How does a nanobody cover an oily patch that has charged residues at its rim? On this bacterial antibiotic biosynthesis monooxygenase, the site combines nonpolar side chains from helices, a loop and a strand, with acidic groups and a lysine close by. All the structures here are models, and every effect on binding is an estimate drawn from them that no experiment has tested.

Target sequence: MLGREEEGILMFVVVAKIKAKAGKGDELAEVFKRLVDYVTENEADTLTYICSRSSKNPDEFVFFERYVNEKAFQDHTSSQQFIEMAAAMQGMVEGPVEMDTYQEIAGKF

Starting nanobody: EVQLVESGGGVVQPGGSLRLSCVASRITGRLKGIAWYRQTPGNQRDWLATIFFFGFTLYADSVKGRFTVSRDNAKNTVYLQMNSLRPEDTALYYCRDADGKYWGQGTLVTVSS

Structure prediction before any mutation:
Amino acid sequence: MLGREEEGILMFVVVAKIKAKAGKGDELAEVFKRLVDYVTENEADTLTYICSRSSKNPDEFVFFERYVNEKAFQDHTSSQQFIEMAAAMQGMVEGPVEMDTYQEIAGKF
Amino acid sequence: EVQLVESGGGVVQPGGSLRLSCVASRITGRLKGIAWYRQTPGNQRDWLATIFFFGFTLYADSVKGRFTVSRDNAKNTVYLQMNSLRPEDTALYYCRDADGKYWGQGTLVTVSS
């Protein structure tokens, strides 16, 4: 792990919250799983990409994402697979997607 | 501390078109996204569409196919192109940062004969 200490402190973090229309939660989950599979196999600079479903409301989801830098996030959101996921979810979501970005300051990985 | 100003509203005939603008200022980083809403008297604001500056767009069913969001990153501006306007589209239209909680004054759209 030579020469990587500062990169671990400087990761770019995204949290996105998505609510499915009533009854669309399972279908949306399958769309999200396909995207997570692509990211896992293809995006070396996306260090963490977790989609979680609310235990109280099965139509609510949150993504927790860690990138080596903001450019890695920009590359992710510009990929054809992200664009296809966005199109696939078009009829399945309730309201705007809420998204926040953060600079990582510490963590256990 | 992002400031958003809506413009482009006006009076238009049914079947007509308008393009609204949402201009962002005081940006200290990259704008994450802009959402459009509208409000009629006595009602809550209704979400219409969202565009993230990374190309992700979403539309409410009530406007899908008639309204299009787009952006011009060089001008820090998001547009709402409204086509095939109907009298029920008459409302005060607002834009909002995707993660903000403050509303501006809006721009009025009136669709009438």

Residues are numbered sequentially along each chain, not by an antibody scheme. Each mutant is made from the running best, initially the starting nanobody, and compared with it.

Q: What does Phe54→Ser do in the binder's CDR2 loop?

A: The swap is predicted to be deleterious. Phe54 rests against target Phe73 and Thr77, on a helix. The serine mutant has no reliably modeled pose, so its contacts are unknown, but a small polar group presumably cannot cover that surface as the ring does.

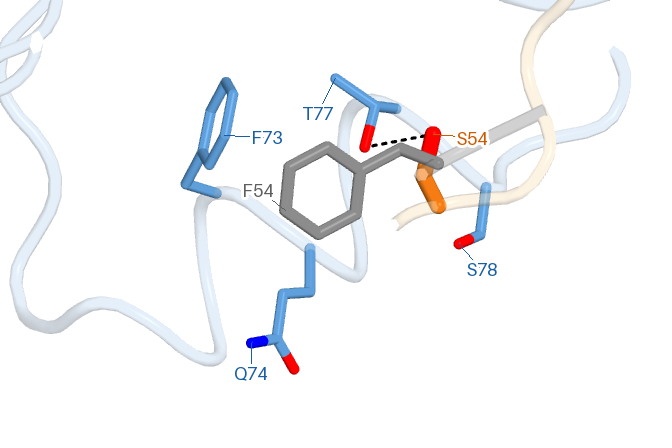
Phe54→Ser, with the old side chain gray, the new one orange, and target Phe73, Gln74, Thr77 and Ser78 blue. Only one of the repeated predictions is pictured each time, with dashes for its possible hydrogen bonds; a bond that most other predictions lack is treated as absent in the text.

Q: What about a larger ring there, Phe54→Trp?

A: This mutant is also expected to be a weaker binder, and its placement on the target is uncertain. Aromatic character alone seems insufficient beside target Phe73 and Thr77, perhaps because tryptophan's double ring is too bulky. Phe54 stays.

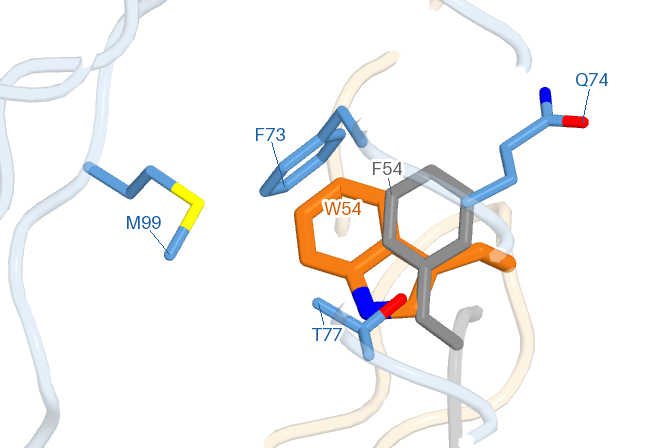
Phe54→Trp beside target Phe73, Gln74, Thr77 and Met99.

Q: How does Phe52→Val, also in CDR2, fare?

A: It is computed to be strongly unfavorable. Phe52 lies against Val97 and Met99 of the target, where a loop runs into a strand. No dependable pose emerges for the mutant. Valine is still nonpolar, so the likely problem is its shorter reach and lack of a flat ring face.

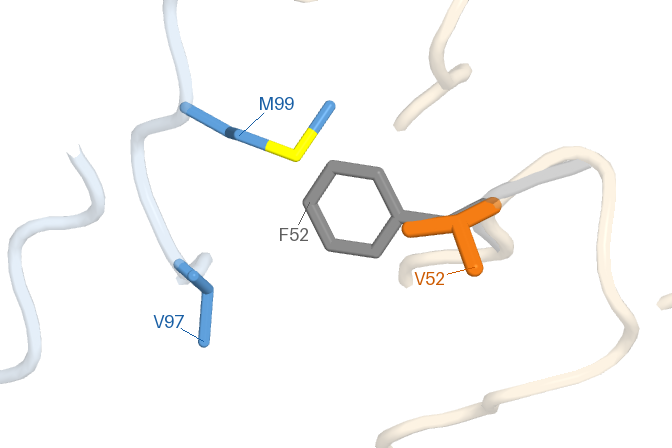
Phe52→Val, laid onto the earlier design's pose, with target Val97 and Met99.

Q: What happens with Phe56→Met, further along CDR2?

A: The swap is predicted to be beneficial, and this mutant becomes the running best. Methionine meets the same helical target residues as the ring did, Phe82, Ala86 and Met89, while binder Phe54 gains contact with target Phe82. A flexible, unbranched nonpolar chain may follow this surface more closely and let its neighbor settle in.

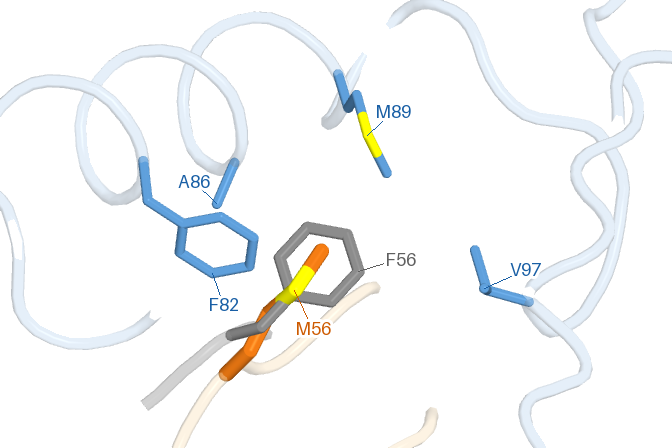
Phe56→Met among target Phe82, Ala86, Met89 and Val97.

Q: With Met56 in place, what does Phe54→Arg do?

A: A much weaker binder is expected. In the running best, Phe54 touches target Phe73, Thr77, Phe82 and Met99, a largely nonpolar cluster. The arginine mutant cannot be placed with confidence, though burying a charge in such surroundings would plausibly be costly.

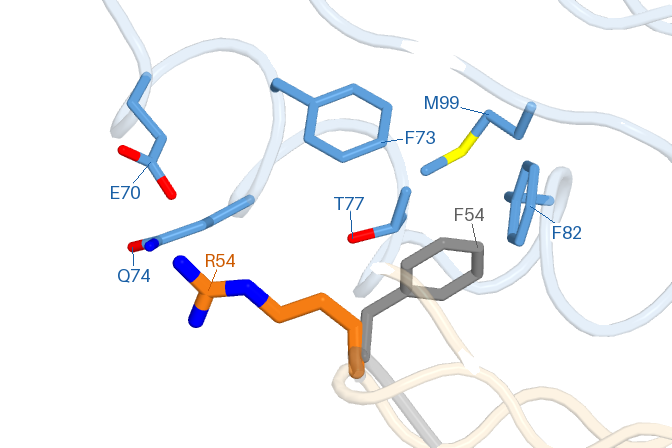
Phe54→Arg, laid onto the earlier design's pose, with target Glu70, Phe73, Thr77, Phe82 and Met99.

Q: And Phe54→Ala?

A: This is computed to be highly unfavorable, and the model gives no trustworthy pose. Alanine adds neither charge nor bulk, which suggests that simply removing the ring from target Phe73, Thr77, Phe82 and Met99 is damaging.

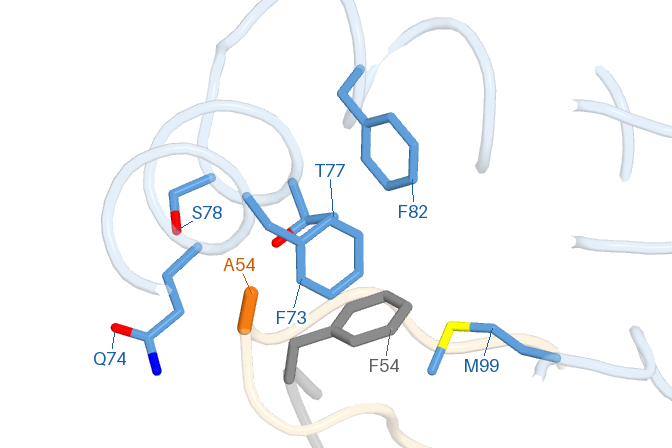
Phe54→Ala with target Phe73, Gln74, Thr77, Ser78, Phe82 and Met99.

Q: What is the effect of Leu58→Trp in CDR2?

A: It is predicted to be deleterious, so leucine is kept. Leu58 sits against target Met89 and Val97, and tryptophan keeps these while also reaching target Gln90 and Val93. However, binder Phe54 loses target Phe82, and binder Met56 loses target Met89. The big ring appears to make its extra contacts at the expense of its neighbors' fit.

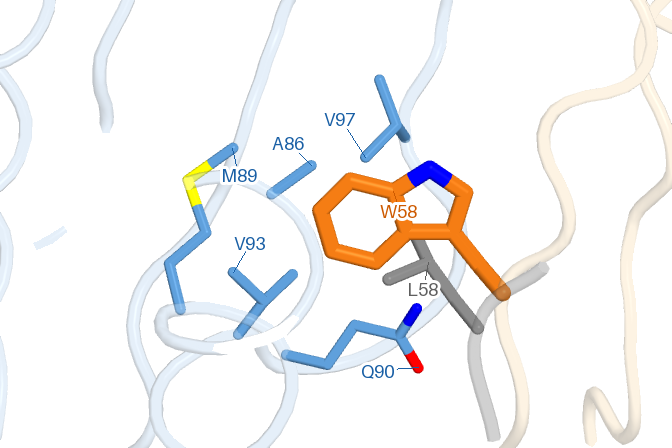
Leu58→Trp near target Ala86, Met89, Gln90, Val93 and Val97.

Q: How does an amide, Phe54→Asn, compare with the ring?

A: The mutant is expected to be a far weaker binder. Its pose is unresolved, so nothing can be said to replace the packing on target Phe73, Thr77, Phe82 and Met99. An amide needs hydrogen-bond partners when it leaves water, and this cluster probably offers too few.

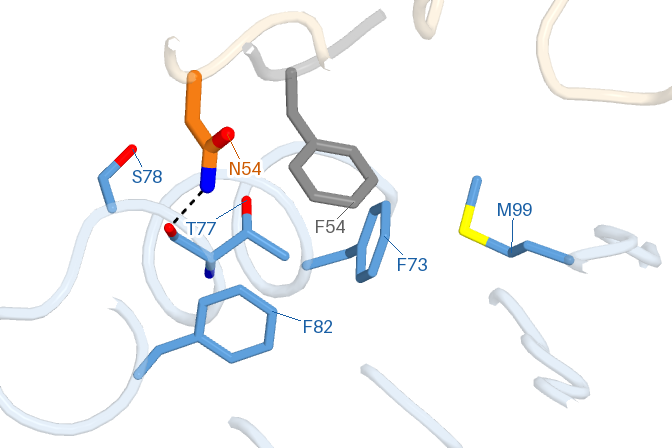
Phe54→Asn beside target Phe73, Thr77, Ser78, Phe82 and Met99.

Q: What follows from removing a hydroxyl in CDR2, with Tyr59→Phe?

A: The swap is predicted to be neutral and is not carried forward. Tyr59 only grazes target Gln90, whereas Phe59 makes a backbone hydrogen bond to it. Either residue has the backbone for that bond, and the hydroxyl seems to matter little.

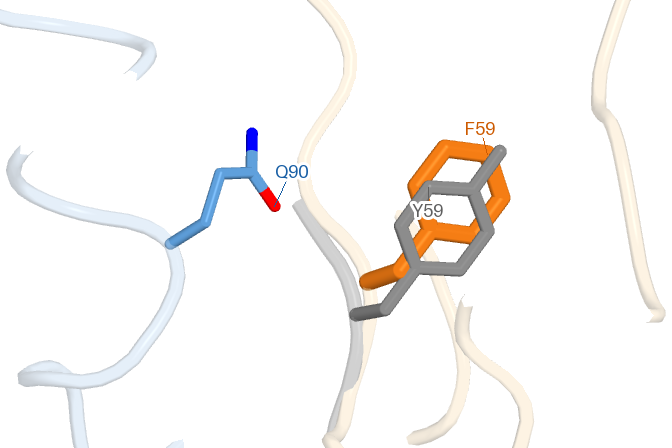
Tyr59→Phe next to target Gln90.

Q: Over in CDR1, what does Arg30→Ile do?

A: Predicted binding is about the same, and Arg30 stays. Arginine forms a salt bridge with Glu70 on a target helix, which isoleucine merely brushes. The bridge may be worth little overall, as is common when water can solvate both charges nearly as well.

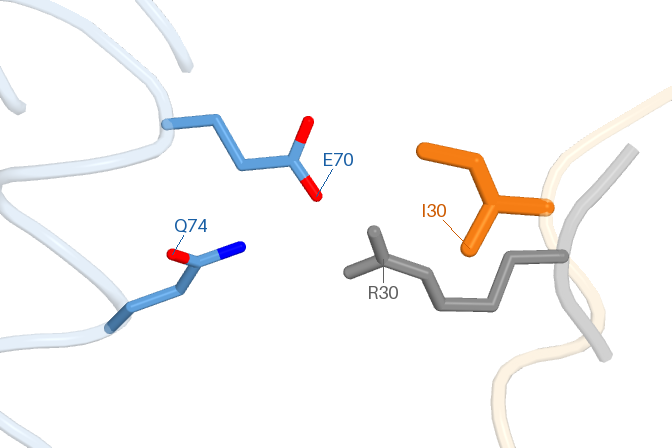
Arg30→Ile with target Glu70 and Gln74.

Q: What about Asp99→Ser in the binder's CDR3?

A: It is computed to be strongly favorable, and Ser99 joins Met56 in the running best. Binder Asp99 holds a negative charge close to target Asp100. Serine instead packs against that residue and makes a backbone-to-backbone hydrogen bond with target Met99, as binder Ala98 now does too. Relieving the repulsion probably lets CDR3 come close enough to pair with the target's strand.

Other contacts shift as well. Binder Leu58 gains target Gln90, while binder Lys32, Phe54 and Met56 lose their packing on target Asp100, Met99 and Met89, respectively. The gains apparently outweigh these losses.

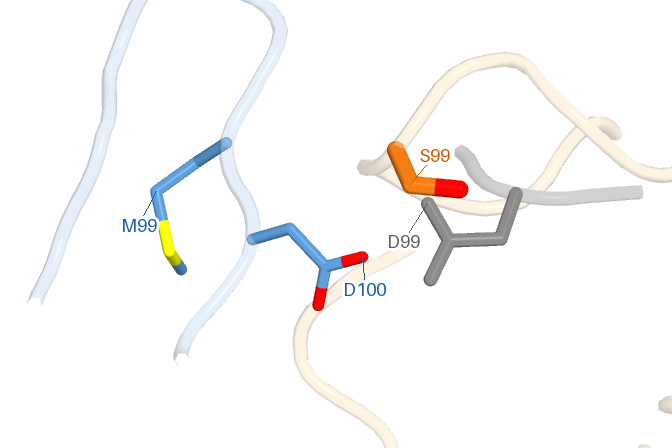
Binder Asp99→Ser beside target Met99 and Asp100.

Q: On this background, how does Phe54→Thr fare?

A: The swap is predicted to be severely deleterious. Phe54 spans target Phe73, Thr77 and Phe82, but threonine reaches only Thr77. The loss of the aromatic partners supports the idea that packing between rings is what this position supplies.

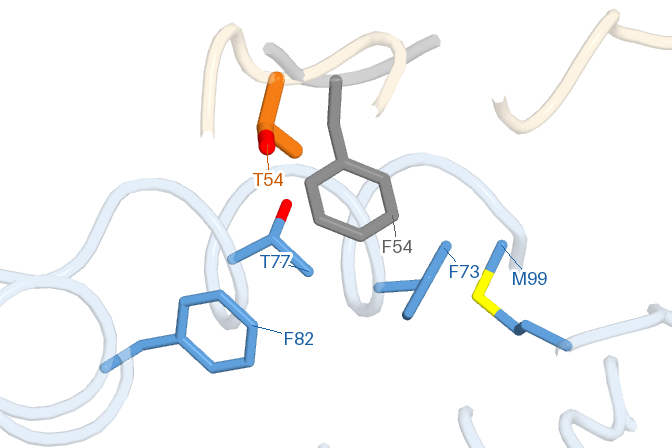
Phe54→Thr with target Phe73, Thr77, Phe82 and Met99.

Q: What if the side chain goes altogether, in Arg30→Gly?

A: The computed effect is neutral, leaving the running best unchanged. The salt bridge to target Glu70 disappears, and glycine makes no lasting contact. Binder Phe53 loses target Phe73, while binder Phe54 regains target Met99 and binder Met56 regains target Met89. These shifts may offset one another, or each may be minor.

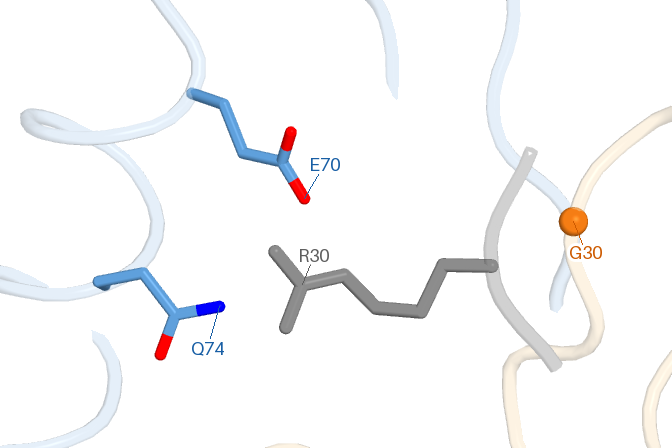
Arg30→Gly near target Glu70 and Gln74.

Q: What follows from adding a hydroxyl, with Phe52→Tyr?

A: This mutant is expected to be a stronger binder and becomes the running best. Tyrosine preserves the ring's packing on target Val97 and Met99 and adds a hydrogen bond to the backbone of Val97. Binder Met56 recovers target Met89, though binder Leu58 loses target Val97. Unlike valine, tyrosine keeps the aromatic surface, and the added bond is the likely source of the gain.

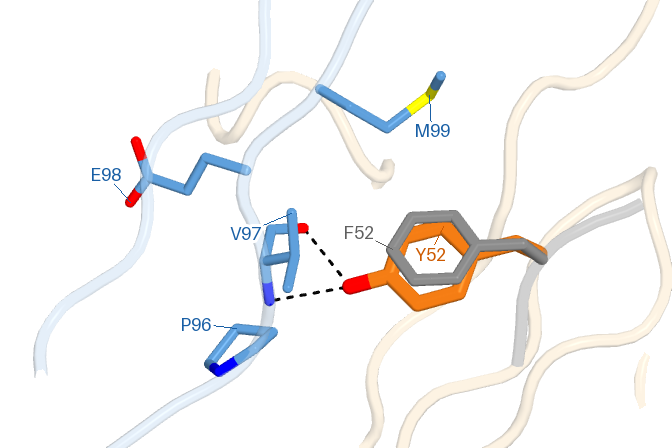
Phe52→Tyr along target Pro96, Val97, Glu98 and Met99.

Q: What does Met56→Phe do now that Tyr52 and Ser99 are present?

A: Restoring the ring is computed to be unfavorable, so Met56 remains. Methionine contacts target Phe82, Ala86 and Met89, whereas phenylalanine now meets only Ala86. The same preference thus holds on two backgrounds, consistent with a helical surface better suited to a pliable chain than a rigid ring.

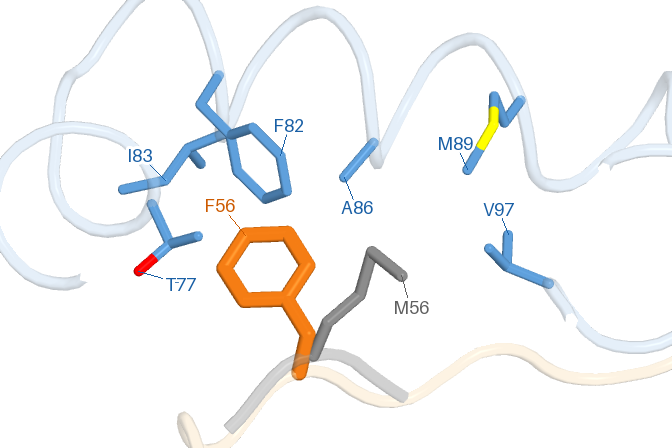
Met56→Phe among target Thr77, Phe82, Ile83, Ala86, Met89 and Val97.

Q: How does Arg30→His fare?

A: It is predicted to be neutral and is not adopted. Histidine gives up the salt bridge with target Glu70 and finds no consistent partner, while binder Phe54 picks up target Met99. As with isoleucine and glycine, the bridge appears dispensable.

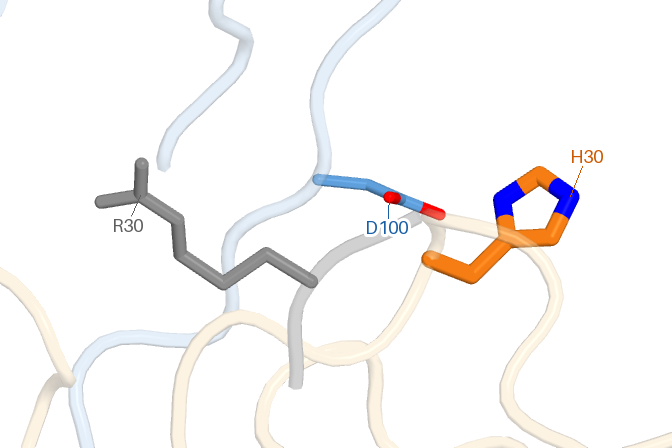
Arg30→His, with the old binder laid onto the new pose and target Asp100 drawn.

The best design of the series carries Phe52→Tyr, Phe56→Met and Asp99→Ser. Its interface is modeled with confidence, and it is expected to be a much stronger binder than the starting nanobody.

Final sequence: EVQLVESGGGVVQPGGSLRLSCVASRITGRLKGIAWYRQTPGNQRDWLATIYFFGMTLYADSVKGRFTVSRDNAKNTVYLQMNSLRPEDTALYYCRDASGKYWGQGTLVTVSS

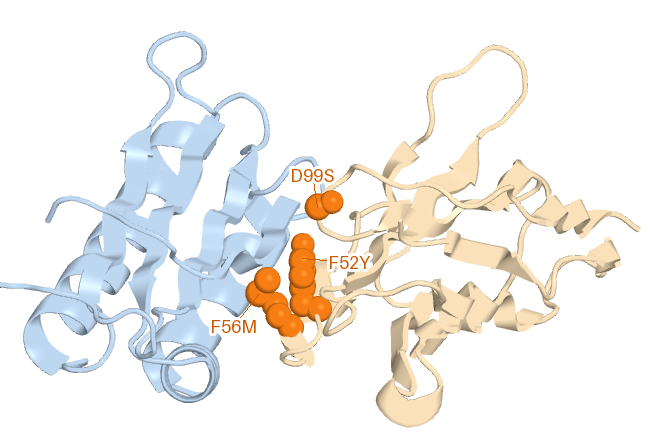
The whole final complex, with the target pale blue, the binder pale orange, and the changed side chains Tyr52, Met56 and Ser99 as orange spheres.

For this target, the predictions favor a closely fitted, mostly nonpolar CDR2. Binder position 54 calls for phenylalanine against target Phe73, Thr77 and Phe82. Position 52 favors an aromatic ring over target Val97 and Met99, with tyrosine adding a bond to the target backbone. Methionine suits position 56, against target Phe82, Ala86 and Met89, and leucine is preferred to tryptophan at 58. In CDR3, a small uncharged serine at 99 goes with backbone pairing to the target's strand.

In the final model, binder Trp47 also covers the target loop from Val93 to Pro96, and binder Lys32 and Asp61 form salt bridges with target Asp100 and Lys21, respectively, although no mutant tests their worth. Binder position 30 tolerates varied side chains, and 59 accepts tyrosine or phenylalanine. The predictions argue against a negative charge facing target Asp100, a short side chain at binder position 52, bulky rings at 56 or 58, and anything smaller, larger or more polar than phenylalanine at 54.